# Nanobody swaps against GrpE

The target is the nucleotide exchange factor GrpE from unclassified Acidobacteriota, possibly a single domain of it.

Target sequence: MDLDEAYKKLAERQREVEEKLRELAALADEVATAQHQFRRVEMDKFEELNQALEAALEDYARARRRFGEALQGE

Starting nanobody, numbered sequentially along the chain: QVQLQESGGGLVEAGGSLRLSCLGSGLTFLYILMGWFRQAPGKEREFVASINWILDKTNYADSVKGRFTISRDNAKNTVYLQMSSLKPEDTAVYYCAGIVFRYGAVWGQGTQVTVSS

Predicted complex (target, then binder):
Amino acid sequence: MDLDEAYKKLAERQREVEEKLRELAALADEVATAQHQFRRVEMDKFEELNQALEAALEDYARARRRFGEALQGE
Amino acid sequence: QVQLQESGGGLVEAGGSLRLSCLGSGLTFLYILMGWFRQAPGKEREFVASINWILDKTNYADSVKGRFTISRDNAKNTVYLQMSSLKPEDTAVYYCAGIVFRYGAVWGQGTQVTVSS
């Protein structure tokens, strides 16, 4: 993967992380301002979004390492 | 480990002011939202105020709007509730709560606020 392609992939993974973080934050805001505490359904949704954000962070870390390798000509 | 510790509660005369603090442990970037809830004797816990620094948004319950202000200090991982124009109906145990990445909802132990008439 050349440097330009590695940079584009890194940028894509960063946007994916930001999107999942915003989704988690929106759910947090919705639940906090509702007239009820977290219920099982809301906790299950939080766990799903947490797992999605973890996966996006792992993809970002991989892309960052690949970009660093491309900078070194590997 | 993620823990929340409240402070600043006490006894105050009606019309007075108090500032509550909530110190969060752990990495600051894991905290998505922090807020305050309160519970008076014999009543359900109710939302007071929240600050969501991912969405850059604050929210207040109608009963406290204009009198209470929530703020945060990222360097100290601390959230504040400035309470003004206090009324006897504001008497409650105030709980700090956080929505924390990986940990979900986290609650403090609570701090008592008593407003005398």

All structures and binding changes here come from a computer model's assessment of predicted interfaces, not from measurements.

## The CDR loops and the target's helices

Can I order T58I without worrying about losing predicted binding? The binder's T58, in CDR2, has no steady target contact.

Result: Yes, predicted binding improves, and this variant becomes the parent sequence. I58 makes no steady contact either, so the contacts do not explain the gain.

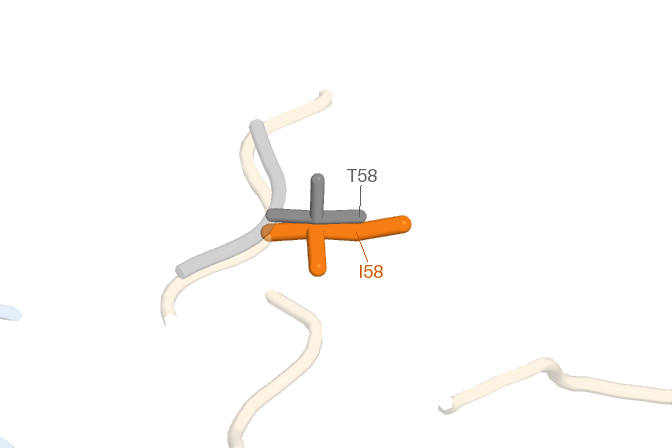
T58I has no target residue near enough to draw; close-ups show old side chains in gray, new ones in orange and target residues in blue. These views use one predicted model apiece and draw its polar contacts as dashes; the description keeps to bonds found in a majority of the models.

Would L33M with F101L be worth keeping? In CDR1, L33 rests on target A28 and A32; in CDR3, F101 lies against target N50, L53, E54 and L57.

Result: No, predicted binding falls sharply, and the model finds no reliable placement. Two hydrophobic contact points change shape together, so either or both could be responsible.

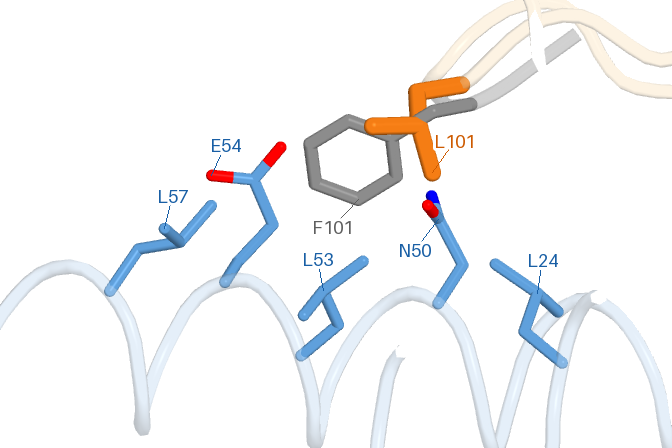
F101L beside target N50, L53, E54 and L57.

Is the I54V and K57R variant predicted to bind less well than the parent sequence? In CDR2, I54 touches target L21 and A25, while K57 forms a salt bridge with target D29.

Result: No, it is predicted to bind about as well, and the parent sequence stays. Valine keeps the hydrophobic contacts and arginine keeps the salt bridge, which probably explains the tie.

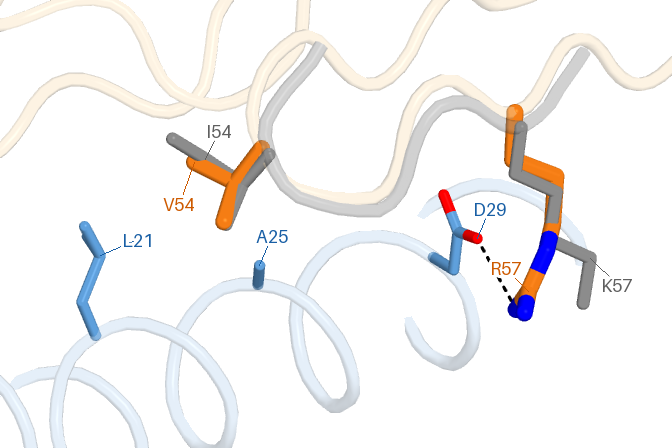
I54V and K57R with target L21, A25 and D29.

Can I safely order F101L alone? The binder's F101 spans target N50, L53, E54 and L57.

Result: No, predicted binding drops. L101 reaches only target L53, suggesting that leucine cannot cover the stretch of helix that the broad ring does. The variant still docks, so L33M probably contributed to the earlier, larger loss.

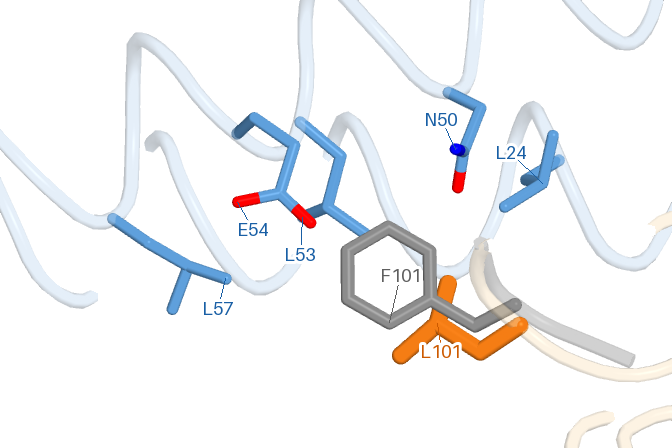
F101L among target L24, N50, L53, E54 and L57.

Would K57Y, F101I and G104Y be worth adopting together? K57 pairs with target D29, F101 covers the helix around target L53, and CDR3's G104 grazes target F46.

Result: No, modelled binding declines steeply, with no dependable docking. Losing a positive charge, losing the ring and crowding a glycine site are all plausible causes.

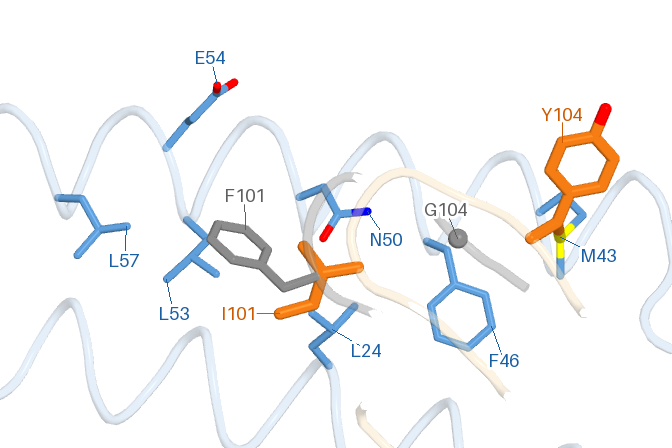
F101I and G104Y near target M43, F46, L53 and L57.

Is a variant with W53F, K57R and I99L expected to bind less well? The binder's W53, in CDR2, has no steady contact, K57 pairs with target D29, and CDR3's I99 nestles against target A28, V31, F38 and F46.

Result: No, predicted binding is better, and this becomes the parent sequence. F53 stays off the target, R57 keeps the salt bridge, and L99 additionally reaches target M43. Fuller packing of this hydrophobic patch may help, but no swap can be credited alone.

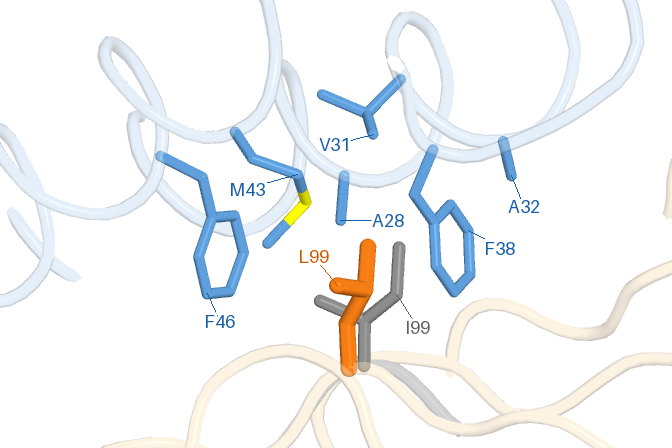
I99L among target A28, V31, F38, M43 and F46.

Can I order L30I, L55V and V100D without losing modelled binding? CDR1's L30 brushes target L21, CDR2's L55 sits on target A25 and A26, and CDR3's V100 brushes target F46.

Result: No, binding is expected to drop heavily, and no credible complex emerges. A charge near the target's F46 could be costly, as could the shorter reach of V55.

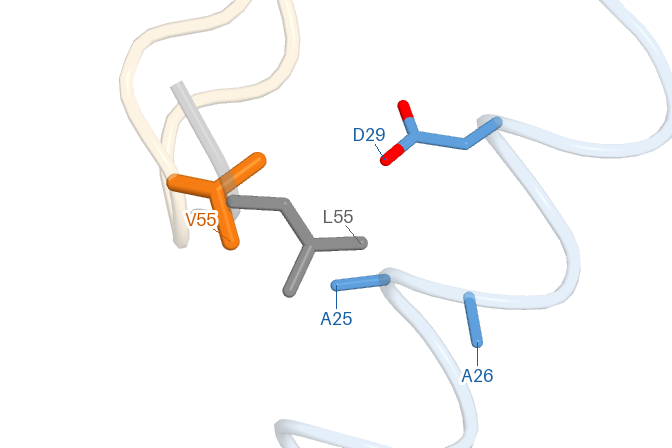
L55V beside target A25, A26 and D29.

If L30G and F101L were adopted, would they be worth keeping? L30 only skims target L21, whereas F101 lies along target N50, L53, E54 and L57.

Result: No, predicted binding declines. G30 has no steady contact, and L101 again holds only target L53. This resembles F101L alone, so the missing ring may be explanation enough.

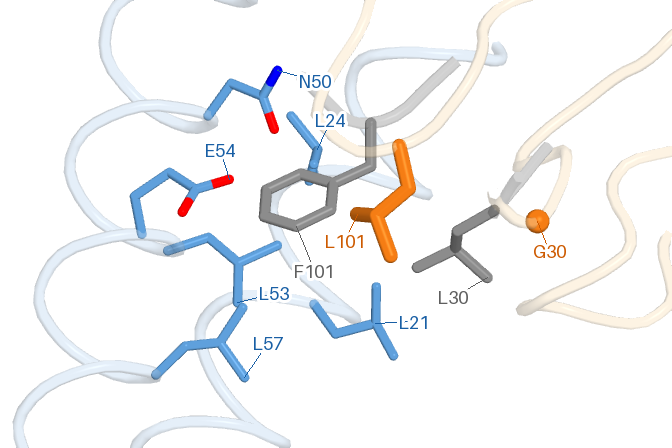
F101L and L30G with target L21, N50, L53 and L57.

## CDR2 and the hydrophobic patch under CDR3

Is the I54D variant predicted to bind less well? The binder's I54 leans on target L21 and A25.

Result: Yes, far less well in the model, which cannot place it with confidence. Aspartate probably pays heavily for shedding water against these nonpolar side chains, even with the target's R22 nearby.

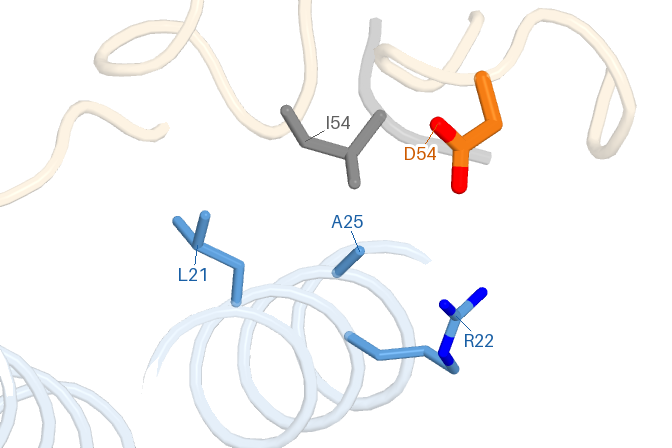
I54D next to target L21, R22 and A25.

Can I order L99V without worrying? L99 contacts target A28, V31, F38, M43 and F46.

Result: Yes, predicted binding holds steady, though the parent sequence stays. V99 retains only target A28 and F46, and the binder's F37 and A97 lose touch with target F38. A smaller hydrophobic side chain apparently suffices, despite the thinner packing.

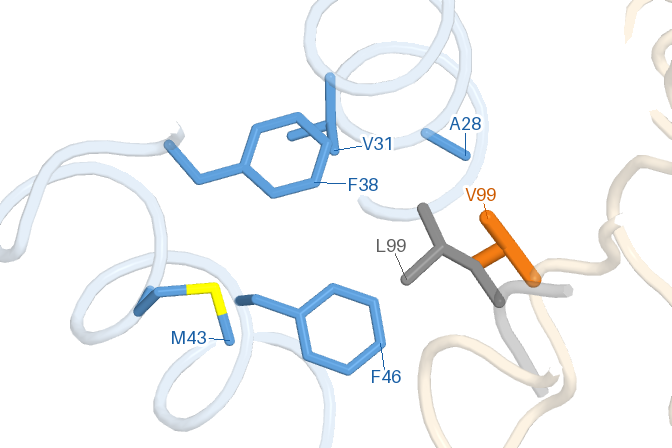
L99V facing target A28, V31, F38, M43 and F46.

Would I32F, N52K and V100S be worth keeping? CDR1's I32 touches target L24 and A25, and V100 grazes target F46. CDR2's N52 hydrogen-bonds to target D29 and the backbone of target A25.

Result: No, predicted binding falls greatly, leaving no trustworthy docking. Lysine may be too long to reproduce asparagine's hydrogen bonds, and phenylalanine may crowd the helix, but the three swaps cannot be separated.

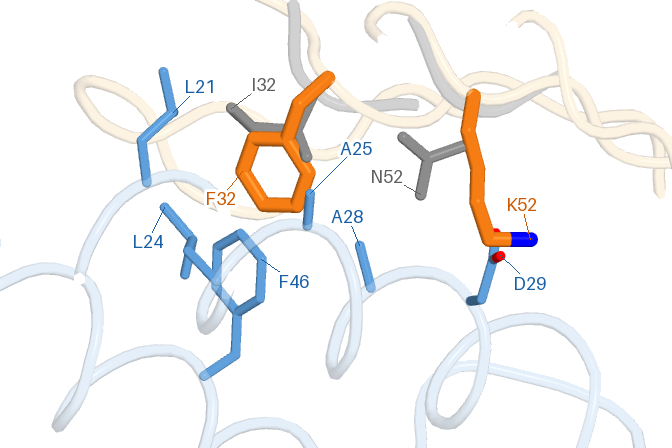
I32F and N52K, laid onto the earlier design's pose, near target L24, A25, A28 and D29.

Would the S50G variant be expected to bind less well? The binder's S50, in CDR2, makes only glancing contact with target T33.

Result: Yes, modelled binding is weaker. G50 has no steady contact, the binder's I32 loses target A25, and its L33 slips from target A28 and A32 toward V31. Serine may therefore help hold CDR1 in position.

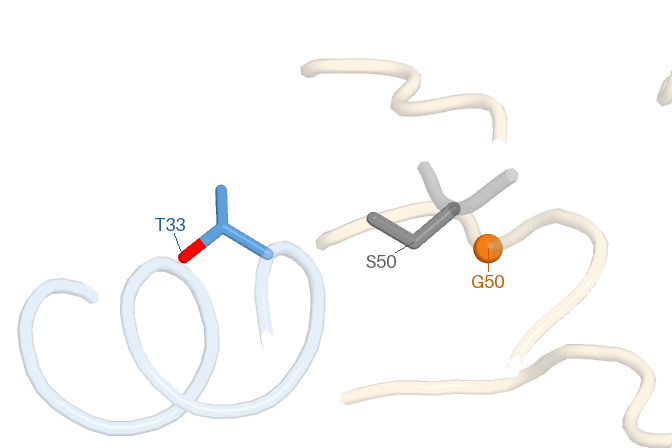
S50G opposite target T33.

Can I order F53K without losing predicted binding? The binder's F53 has no steady target contact.

Result: Yes, binding is expected to hold, and the parent sequence is unchanged. K53 also stays clear of the target, probably leaving its charge in water.

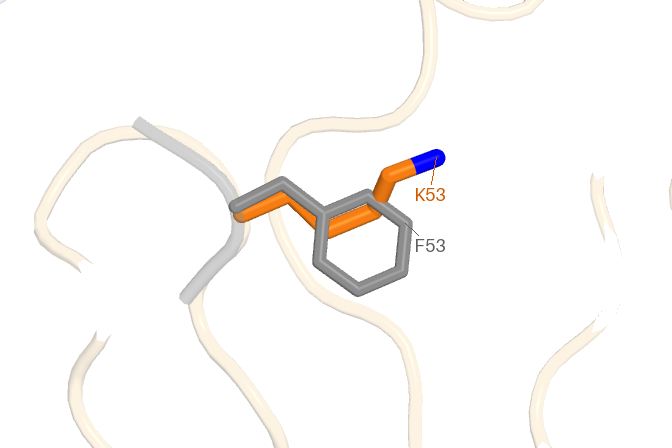
F53K, with no target residue close enough to draw.

Would L99F be worth adopting? L99 sits in the patch formed by target A28, V31, F38, M43 and F46.

Result: Not especially; predicted binding barely changes, so it is not carried forward. F99 keeps these contacts except target M43. With valine also tolerated, hydrophobic character seems to matter more here than size.

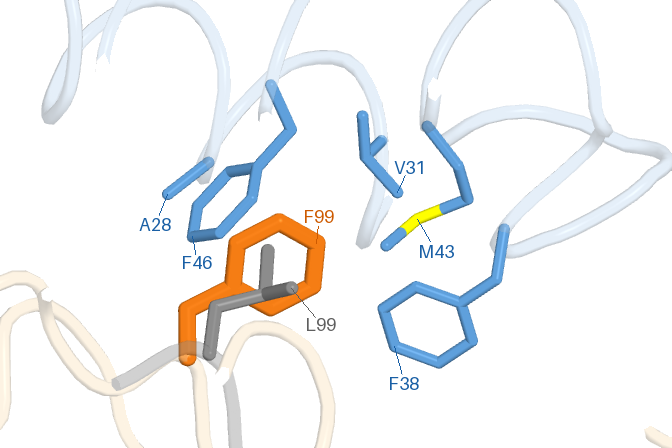
L99F among target A28, V31, F38, M43 and F46.

Is the L55R variant predicted to bind less well? The binder's L55 covers target A25 and A26.

Result: Yes, predicted binding is much weaker, with no convincing placement. The alanines offer a flat, nonpolar surface that probably suits leucine better than a long, charged side chain. The target's nearby D29 apparently does not compensate.

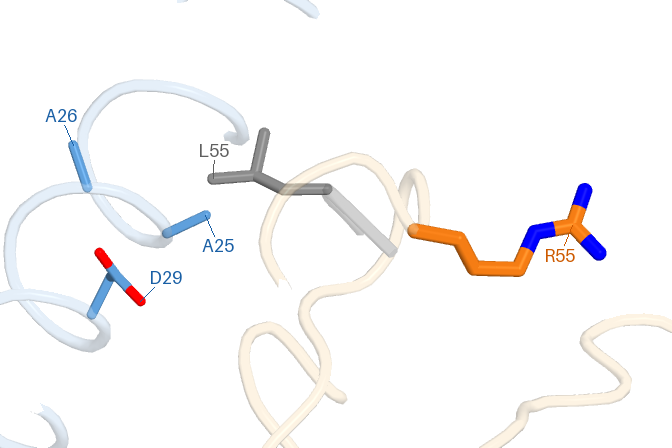
L55R by target A25, A26 and D29.

Can I order I54H without worrying? The binder's I54 touches target L21 and A25.

Result: Yes, modelled binding stays level, and the parent sequence is retained. H54 keeps both contacts, although the framework's F37 and F47 lose target A32. Histidine is polar but largely uncharged, so aspartate's problem here was probably its charge.

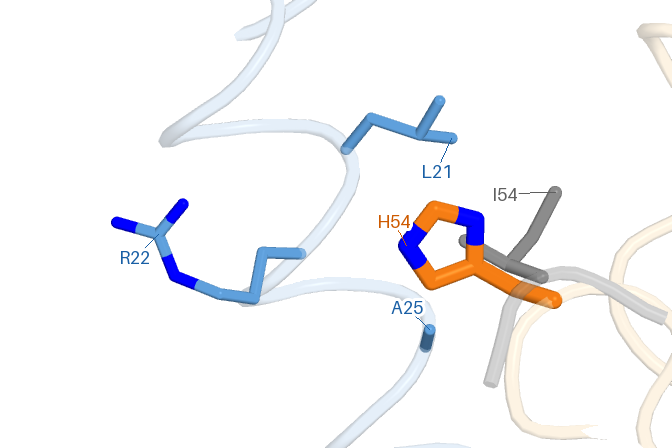
I54H beside target L21, R22 and A25.

## CDR1 and its neighbors

Would I32L, L99F and A105S be worth keeping? I32 touches target L24 and A25, L99 occupies the patch around target F38 and F46, and CDR3's A105 meets target F38 and M43.

Result: Not especially; predicted binding hardly moves, and the swaps are left behind. L32 keeps only target L24, while F99 and S105 both lose target M43. The contacts that remain are apparently enough.

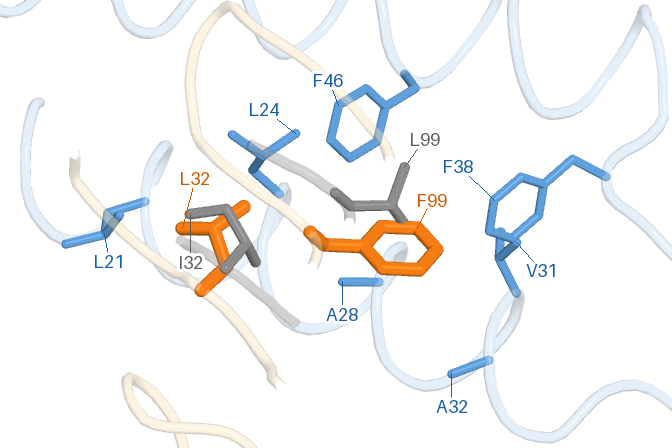
L99F and I32L with target L24, A28, V31, F38 and F46.

Would the Y31Q and I54V variant be expected to bind less well? CDR1's Y31 has no steady contact, while I54 rests on target L21 and A25.

Result: No, it is predicted to bind better and becomes the parent sequence. Q31 makes no steady contact, V54 keeps isoleucine's partners, and the binder's I32 now reaches target F46. I54V brought no gain when paired with K57R, so Y31Q may act indirectly on CDR1, but it is never tested alone.

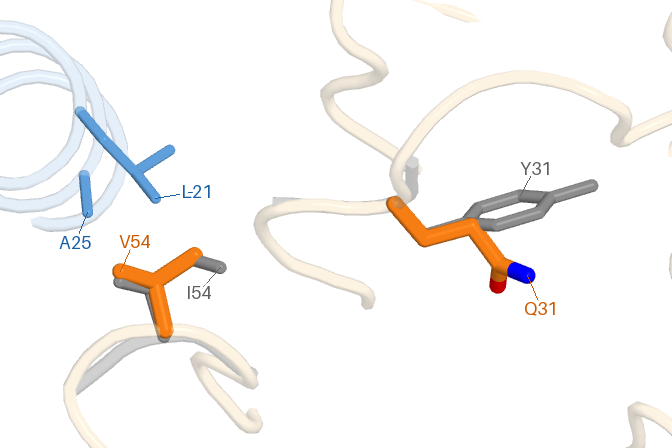
I54V and Y31Q, with target L21 and A25.

## The whole interface

The best design carries Y31Q, W53F, I54V, K57R, T58I and I99L. Its predicted binding is far better than the starting nanobody's, and its interface is modelled with confidence.

Best sequence: QVQLQESGGGLVEAGGSLRLSCLGSGLTFLQILMGWFRQAPGKEREFVASINFVLDRINYADSVKGRFTISRDNAKNTVYLQMSSLKPEDTAVYYCAGLVFRYGAVWGQGTQVTVSS

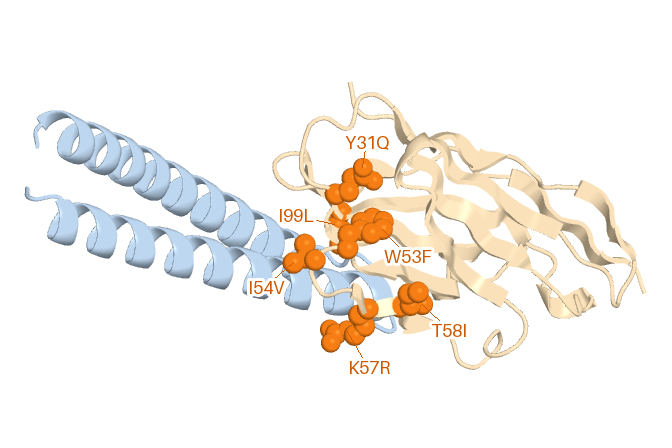
The final complex, with the target pale blue, the binder pale orange and side chains that differ from the start as orange spheres.

The predictions favor hydrophobic cover along the target's helices, especially phenylalanine at binder position 101, against target N50, L53 and L57. Position 99 meets the patch around target A28, F38 and F46 and accepts leucine, valine or phenylalanine. The binder's I32, L33 and L55 cover the alanine-rich stretch from target L24 to A32, while position 54 takes isoleucine, valine or histidine against target L21 and A25.

The favored designs also keep their polar anchors: binder N52 bonding to target D29 and the A25 backbone, lysine or arginine at 57 pairing with target D29, and binder R102 pairing with target E54. Binder positions 31, 53 and 58 lack steady contacts and offer room to explore.

The predictions argue against aspartate at binder position 54, arginine at 55, leucine at 101 and glycine at 50.